# A nanobody at the strand edge of a DUF5348 domain

The edge of a β-strand offers backbone hydrogen bonds to any chain that can lie alongside it, but those groups bond just as readily to water. A selective partner must also suit the side chains around them. At this site on a DUF5348 domain-containing protein from Paenibacillaceae, those side chains mix aromatic rings with carboxylates, so a binder has to cover nonpolar surface without stranding nearby charges.

Target sequence: MKRQKTVIEGRVAYDVENDEWVMYIEDGFVYMGDLYAAVNRRLAAAGEPPLVAGDELEVKLRRAGTG

Starting nanobody (VHH): EVQLVESGGGLVQPGGSLRLSCAASGRTPGIRLMAWFRQAPGQEREFVAGIGAFNGSTLYADSVRGRFTNSRDNSKNTLYLQMNSLRAEDTAVYYCAAVTSSLVLYKIGPEDADYWGQGTLVTVSS

Modelled complex:
């Protein structure tokens, strides 16, 4: 079985004009939407502060192993 | 819906300047990028310049970089394209486009735009 692989890396930033959190990715940026809240909820459960601009996120893929 | 109306096109000599405007109205919350495209006769629409709501970051096609400047007037919800050092190859119908997707690419194609204006003609001729 292969280890997890990073498929997207993003750097967190804030869009003042839309009052929305985004992350820079290789070829653009993604508005995080509910993902921002979900990540912060997990951080809070772990006793960690919320995301700030400059933080980096990785989306890792693990294939379903039901084959 | 979002409505986009371009203006400012016209006839200009090579080396001249024009300023295009795009007024956005309707349900403008959720616009994440506005862009200019152009289409010369017999050609496909091509990306010219984009400006993201995120920090007002701008991206230009290589063919116009250094000559064109994208900007916005947030109080009027208006996008501008200042075109300097115009060349015959800049002759085209210029279209304003808006993107509402959560994914915004640094360079977009026409298929990425959700809303389009009717276009404004720019002719650069001696």
């Amino acid at each position: 079985m292969k280890r997890q692989k990073t498929v997207i890396e993003g750097r967190v930033a804030y869009d003042v004009e839309n009052d929305e959190w985004v992350m820079y990715i290789e070829d653009g940026f993604v508005y995080m939407g509910d993902l921002y809240a979900a990540v912060n909820r997990r951080l809070a459960a772990a006793g960690e502060p919320p995301l700030v601009a400059g933080d980096e996120l990785e989306v890792k893929l693990r294939r379903a192993g039901t084959g | 819906e979002v409505q986009l109306v371009e203006s400012g096109g016209g006839l200009v000599q090579p080396g001249g300047s024009l300023r295009l405007s795009c007024a956005a109205s309707g349900r403008t919350p959720g616009i994440r990028l506005m862009a200019w495209f152009r289409q010369a006769p017999g050609q496909e629409r091509e990306f010219v310049a984009g400006i993201g709501a995120f920090n007002g970051s701008t991206l230009y096609a290589d063919s116009v970089r250094g000559r064109f400047t994208n900007s916005r007037d947030n109080s009027k919800n208006t996008l501008y394209l200042q075109m300097n050092s115009l060349r015959a190859e800049d002759t085209a119908v210029y279209y304003c486009a808006a993107v509402t997707s959560s994914l915004v690419l640094y360079k977009i194609g026409p298929e990425d735009a959700d809303y389009w204006g009717q276009g404004t003609l720019v002719t650069v001729s001696s």

All complexes described here are computer models, and the outcomes are predictions drawn from them rather than measurements. Residues are numbered sequentially along each chain, without an antibody numbering scheme.

In the starting model, the binder's CDR3 runs along the target, pairing the backbones of Ser102, Val104 and Tyr106 with target Tyr31, Phe29 and Asp27, respectively. Binder Phe54, in CDR2, rests on the sheet, while binder Arg32, in CDR1, forms a salt bridge with target Glu20. Each mutant is compared with its parent, the best design up to that point.

## CDR3 and the strand edge

S102N is predicted to be helpful. Binder Ser102 meets target Tyr31 through a backbone hydrogen bond, which asparagine keeps while also packing against the tyrosine. The slightly larger, flat amide probably covers more surface while staying compatible with water. This mutant becomes the parent.

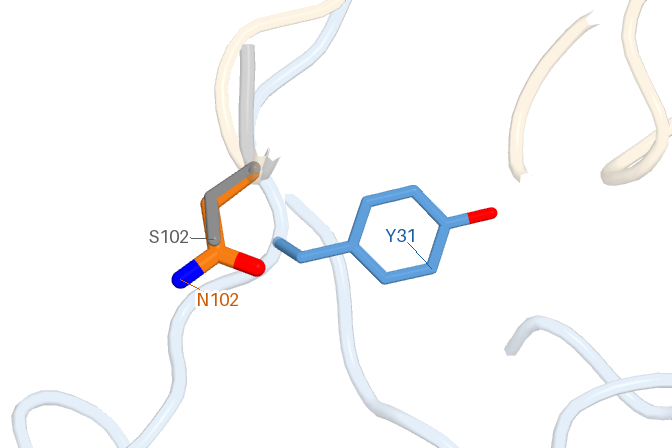
S102N beside target Tyr31, with the old side chain in gray, the new one in orange and target residues in blue. Only one of the repeated predictions is pictured each time, with dashes for its possible hydrogen bonds; some don't hold up in repeat predictions, and the text doesn't count them.

L33Y/Y106F/E111D is predicted to be very harmful, and the model no longer places the nanobody reliably. In the parent, binder Leu33 and Glu111 have no steady target contact, whereas Tyr106 bonds to the backbone of target Asp27 and packs against Asp27, Gly28 and Phe29. The mutant removes that ring's hydroxyl, enlarges residue 33 and shortens residue 111, and their effects cannot be separated.

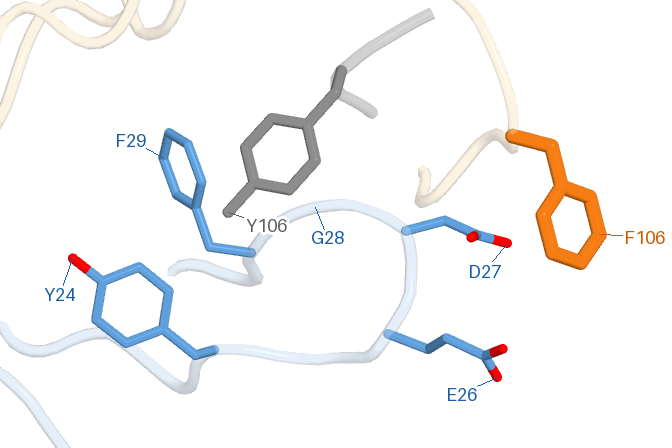
Y106F laid onto the parent's pose, near target Tyr24, Asp27, Gly28 and Phe29.

N55D/L103I/Y106R is also expected to do great harm, leaving no dependable complex. In the parent, binder Asn55 hydrogen-bonds to target Tyr24, and binder Leu103 grazes target Ile25, Phe29 and Val30. Arginine at 106 might seem a match for target Asp27, but it sacrifices the ring lying over Gly28. That loss is a plausible cause, though the other changes may contribute.

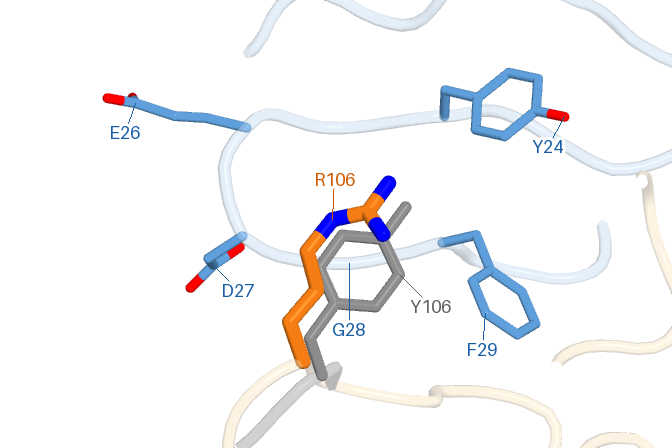
Y106R near target Tyr24, Glu26, Asp27, Gly28 and Phe29.

The single change L105V is predicted to be severely harmful. Binder Leu105 packs against target Asp27, and with valine no convincing binding mode emerges. Valine is shorter and branches next to the backbone, so it may fall short of the target or disturb the shape of CDR3.

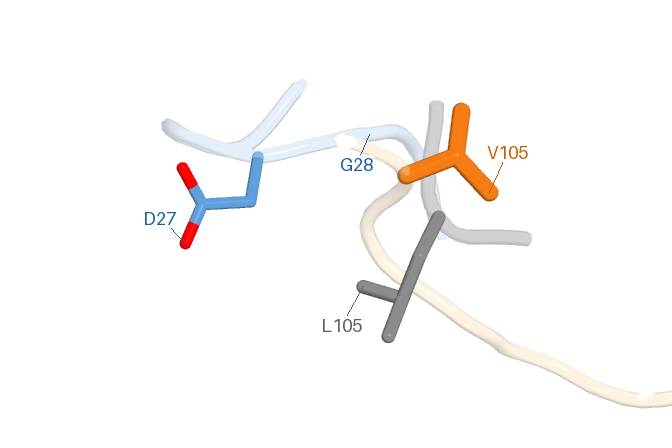
L105V laid onto the parent's pose, beside target Asp27 and Gly28.

For N55F/L103F/Y106I, the prediction is again great harm, with no settled orientation. Phenylalanine at binder position 55 cannot make the side-chain hydrogen bond to target Tyr24, residue 103 grows bulkier, and isoleucine replaces the flat ring at 106 with a branched group. Any of these could spoil the fit.

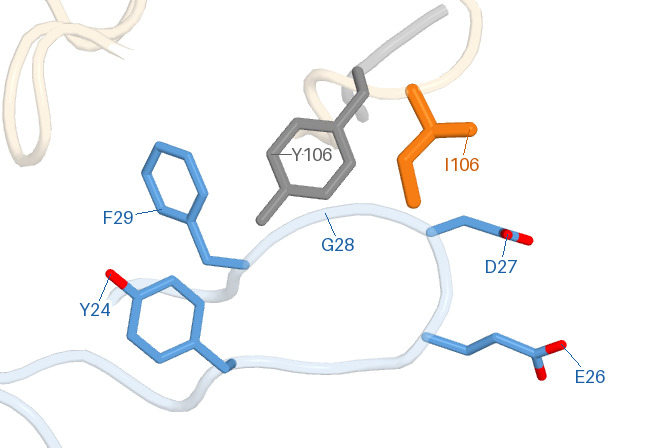
Y106I laid onto the parent's pose, near target Tyr24, Asp27, Gly28 and Phe29.

L33Y/Y106F is predicted to be very harmful. The binder's position becomes uncertain even with Glu111 retained, so the earlier failure does not require E111D. Either the lost hydroxyl matters where binder residue 106 meets the target's Asp27 loop, or tyrosine at 33 disturbs the nanobody's own packing.

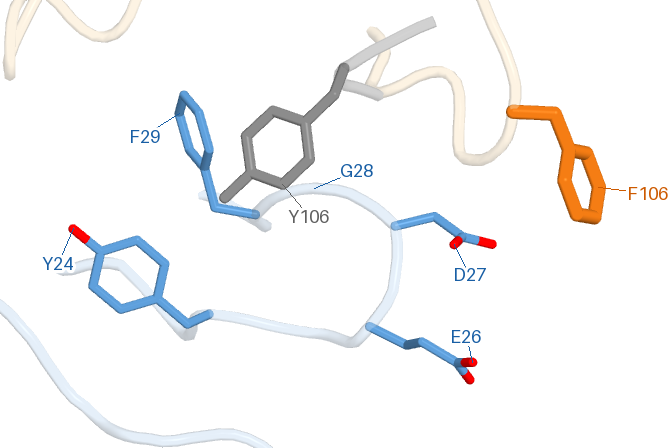
Y106F from the double mutant, laid onto the parent's pose near target Asp27, Gly28 and Phe29.

N102M proves strongly harmful in the prediction. The backbone bond and packing between binder Asn102 and target Tyr31 give way to an unresolved complex. Since serine and asparagine both fit, this position seems to prefer a compact polar group to a long nonpolar one.

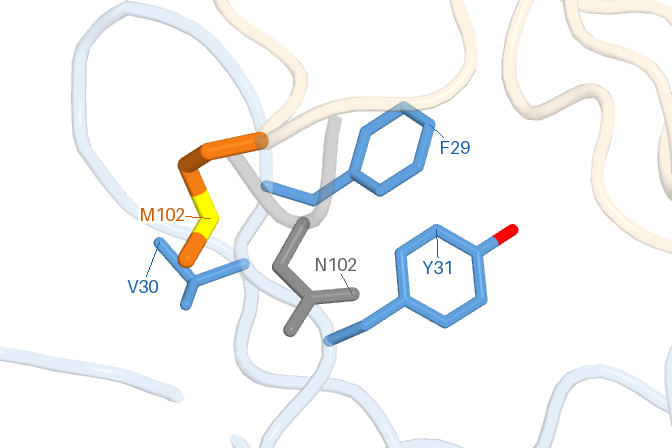
N102M laid onto the parent's pose, beside target Phe29, Val30 and Tyr31.

V104M is predicted to be harmful, though less drastically. Like valine, methionine at binder position 104 bonds to the backbone of target Phe29 and packs against that residue, so the contacts do not explain the decline. Valine's preference for an extended backbone may make it the better strand residue. The parent still carries S102N alone.

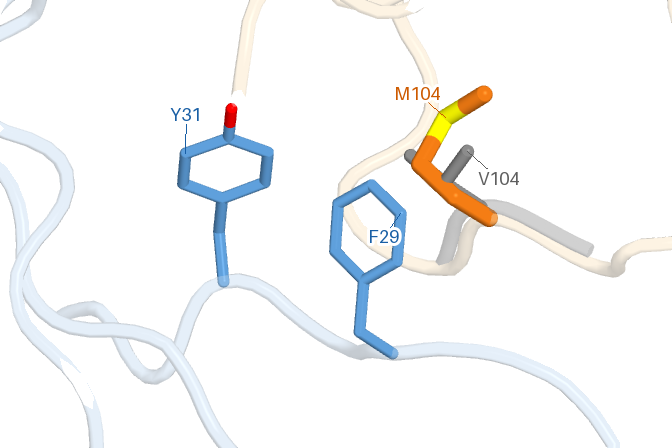
V104M beside target Phe29 and Tyr31.

## CDR2 and the face of the sheet

N55D is predicted to be harmless, with no clear gain either. Aspartate at binder position 55 keeps asparagine's hydrogen bond to target Tyr24, as expected if either can accept from the phenolic hydroxyl. The parent stays, and suspicion in N55D/L103I/Y106R shifts toward the CDR3 changes.

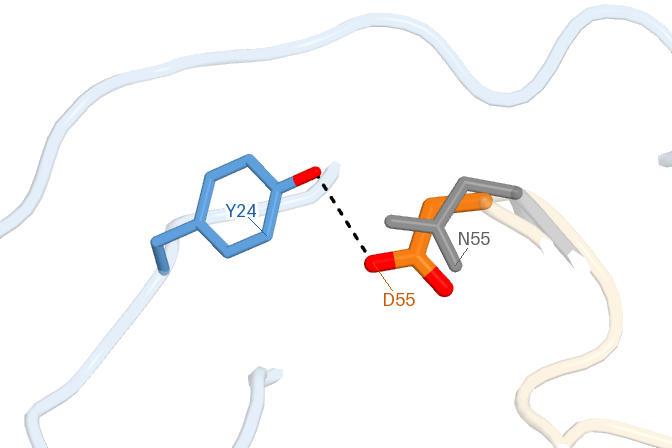
N55D beside target Tyr24.

F54R is expected to be highly harmful. Binder Phe54 spreads across target Ala13, Asp15, Val22, Tyr24 and Phe29, whereas the arginine mutant finds no reliable placement. Despite the nearby aspartate, this patch is largely nonpolar and probably suits a phenyl ring better than a flexible, strongly hydrated cation.

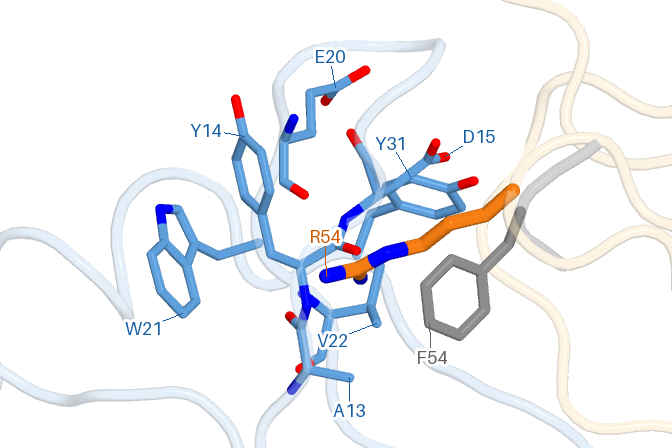
F54R laid onto the parent's pose, near target Ala13, Asp15, Glu20, Val22 and Tyr31.

G30S/G52V/Y106F is predicted to be helpful. Neither binder glycine has a steady target contact, but the new Ser30 brushes target Asn18 and Glu20, and Val52 packs on target Phe29. Binder Phe106 keeps the backbone bond and packing of the tyrosine and adds contact with target Tyr24. Elsewhere in the binder, Arg32 reaches target Phe29 and Leu103 settles on target Val30, while Leu105 loses its packing on Asp27.

Fuller burial of Phe29 may explain the gain, but no single change can take the credit. Phenylalanine is evidently acceptable at 106 in this setting, which makes L33Y the likelier culprit in the earlier mutants containing Y106F. All three changes pass into the new parent.

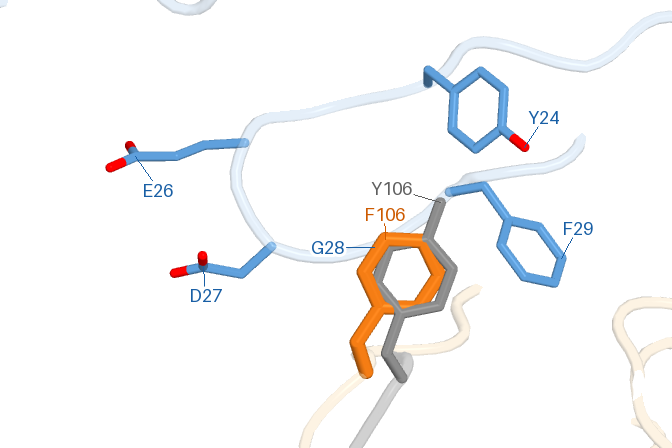
Y106F among target Tyr24, Glu26, Asp27, Gly28 and Phe29.

On this background, N55D/V99I is modelled as helpful. Binder Asn55 now makes only glancing contact with target Tyr24, and aspartate restores the hydrogen bond. Binder residue 99 has no steady target contact as valine or isoleucine. Binder Lys76 gains a salt bridge with target Glu17, and Leu105 returns to target Asp27. Because N55D alone makes no clear difference in the earlier parent, the benefit may come from the new context, an indirect effect of Ile99, or both. The pair is carried forward.

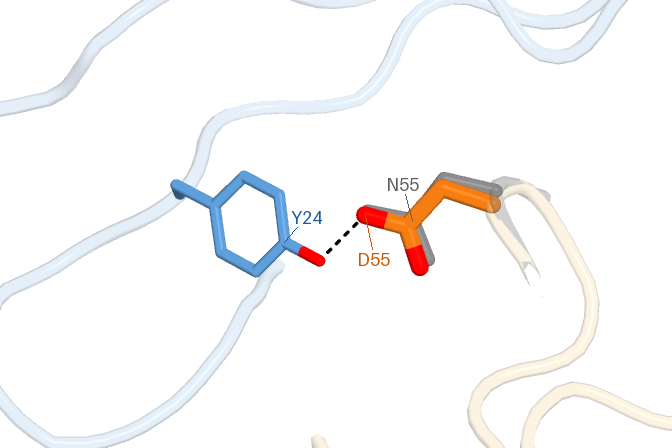
N55D from the double mutant, beside target Tyr24.

## Around the target's Glu20 and Tyr31

R32K/L103F/F106S is predicted to be very harmful, leaving the complex poorly defined. In the parent, binder Arg32 pairs with target Glu20 while packing on Phe29 and Tyr31. Lysine keeps the charge but lacks the flat guanidinium group that suits aromatic neighbours. Phenylalanine at binder position 103 may crowd target Val30, and serine at 106 gives up the ring that covers the Asp27 loop. The blame cannot be divided.

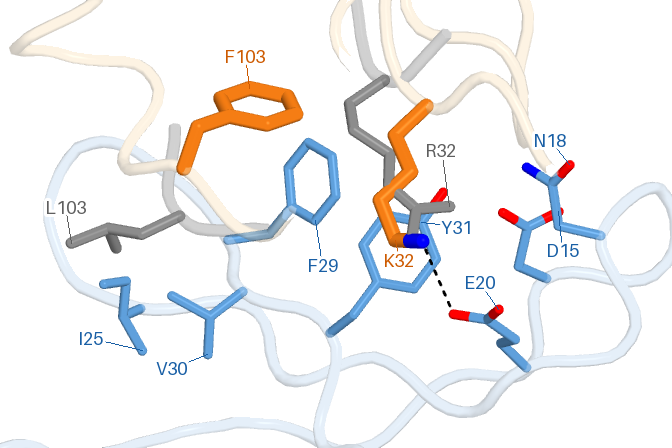
R32K and L103F near target Glu20, Ile25, Phe29, Val30 and Tyr31.

Great harm is likewise predicted for N102M/L105R, which yields no trustworthy arrangement. It replaces the binder residues that pack on target Tyr31 and Asp27. Methionine at 102 is damaging alone in an earlier parent and could account for the result, so little is learned about arginine beside Asp27.

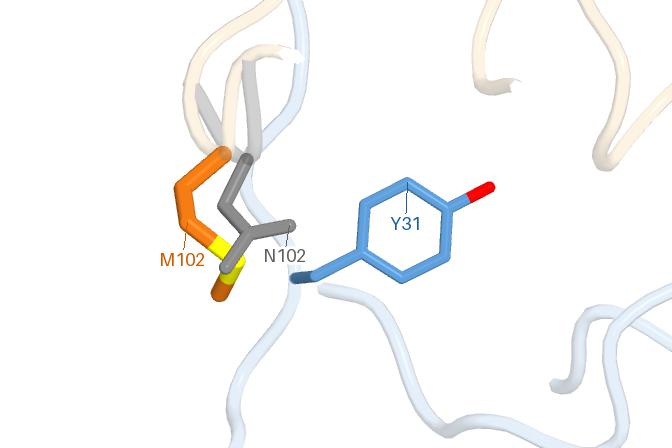
N102M beside target Tyr31.

S30Q/F54W/V104Y is expected to be severely harmful. All three binder side chains grow: at 30 beside target Asn18 and Glu20, at 54 on the patch around target Val22, and at 104 against target Phe29. The model loses its defined binding mode, perhaps through crowding, although no one change is singled out.

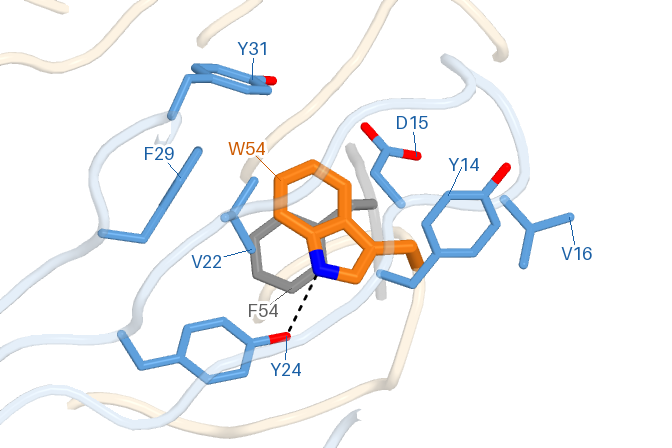
F54W near target Asp15, Val22, Tyr24, Phe29 and Tyr31.

S30G/L103I is predicted to be harmful, although the complex holds together. Glycine at binder position 30 still grazes target Asn18 but loses serine's light contact with Glu20. Isoleucine at 103 packs on target Val30, as leucine does. These small differences explain little; a looser CDR1 or altered branching in CDR3 could be responsible.

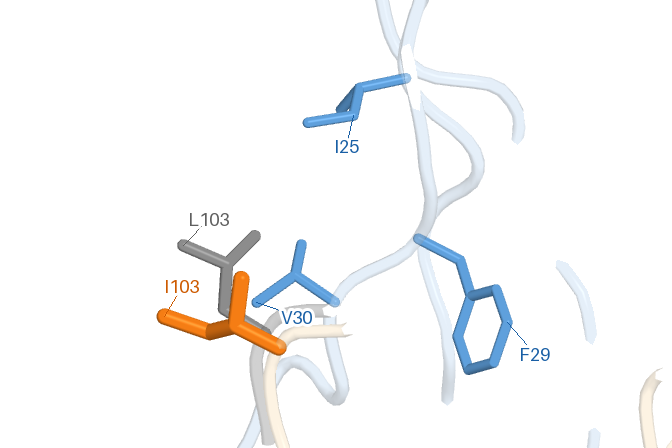
L103I beside target Ile25, Phe29 and Val30.

With F54K/N102Y, the computed effect is strongly harmful, and no clear placement survives. Lysine removes the binder's ring from target Val22, Tyr24 and Phe29, echoing F54R. Tyrosine puts a large side chain where binder Asn102 fits against target Tyr31. Either change might be enough.

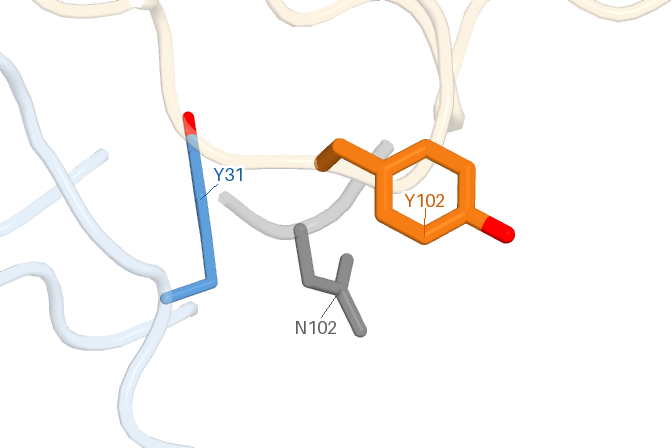
N102Y laid onto the parent's pose, beside target Tyr31.

R32I/D55P is predicted to be very harmful, with the nanobody's orientation left in doubt. Isoleucine at binder position 32 cannot form the salt bridge to target Glu20. Proline at 55 lacks a side-chain acceptor for target Tyr24 and constrains the CDR2 backbone. Both losses are plausible causes.

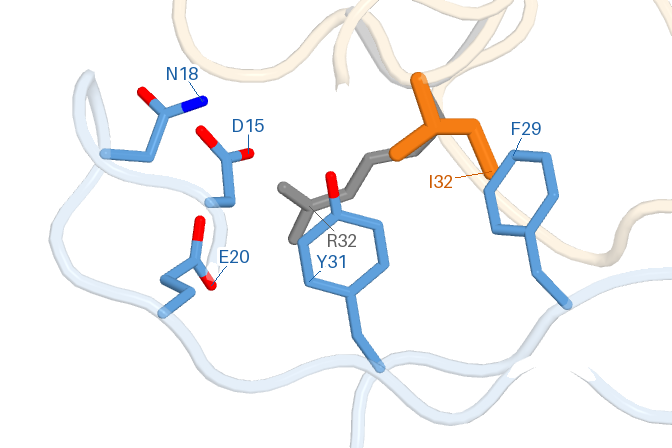
R32I laid onto the parent's pose, near target Asp15, Asn18, Glu20, Phe29 and Tyr31.

## The whole interface

The best design carries G30S/G52V/N55D/V99I/S102N/Y106F. It is predicted to be far better than the starting nanobody, although its modelled interface is only moderately confident.

Final sequence: EVQLVESGGGLVQPGGSLRLSCAASGRTPSIRLMAWFRQAPGQEREFVAGIVAFDGSTLYADSVRGRFTNSRDNSKNTLYLQMNSLRAEDTAVYYCAAITSNLVLFKIGPEDADYWGQGTLVTVSS

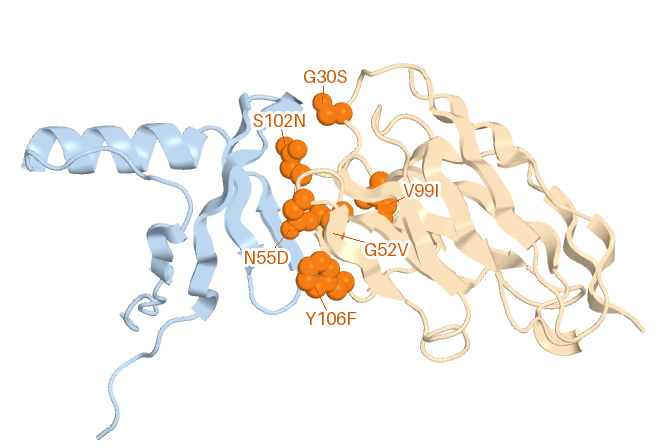
The final complex, with the target in pale blue, the binder in pale orange and side chains that differ from the start as orange spheres.

The predictions favor a CDR3 whose backbone pairs with target Tyr31, Phe29 and Asp27. Along it, the preferred binder residues are a compact polar asparagine at 102, leucine at 103 against target Val30, valine at 104 against Phe29, leucine at 105 against Asp27, and an aromatic ring at 106 over Gly28.

On the sheet, they favor binder Phe54 on the patch around target Val22, with Val52 helping to cover Phe29. A small hydrogen-bond acceptor at binder position 55 meets target Tyr24, as does binder Ser57. Binder Arg32 and Lys76 answer target Glu20 and Glu17, though their individual contributions remain untested.

The clearest things to avoid in the binder are arginine at 54, methionine at 102 or 104, and valine at 105. Evidence from combined changes also cautions against tyrosine at 33, loss of Arg32 or the ring at 106, and bulkier residues along the paired strand.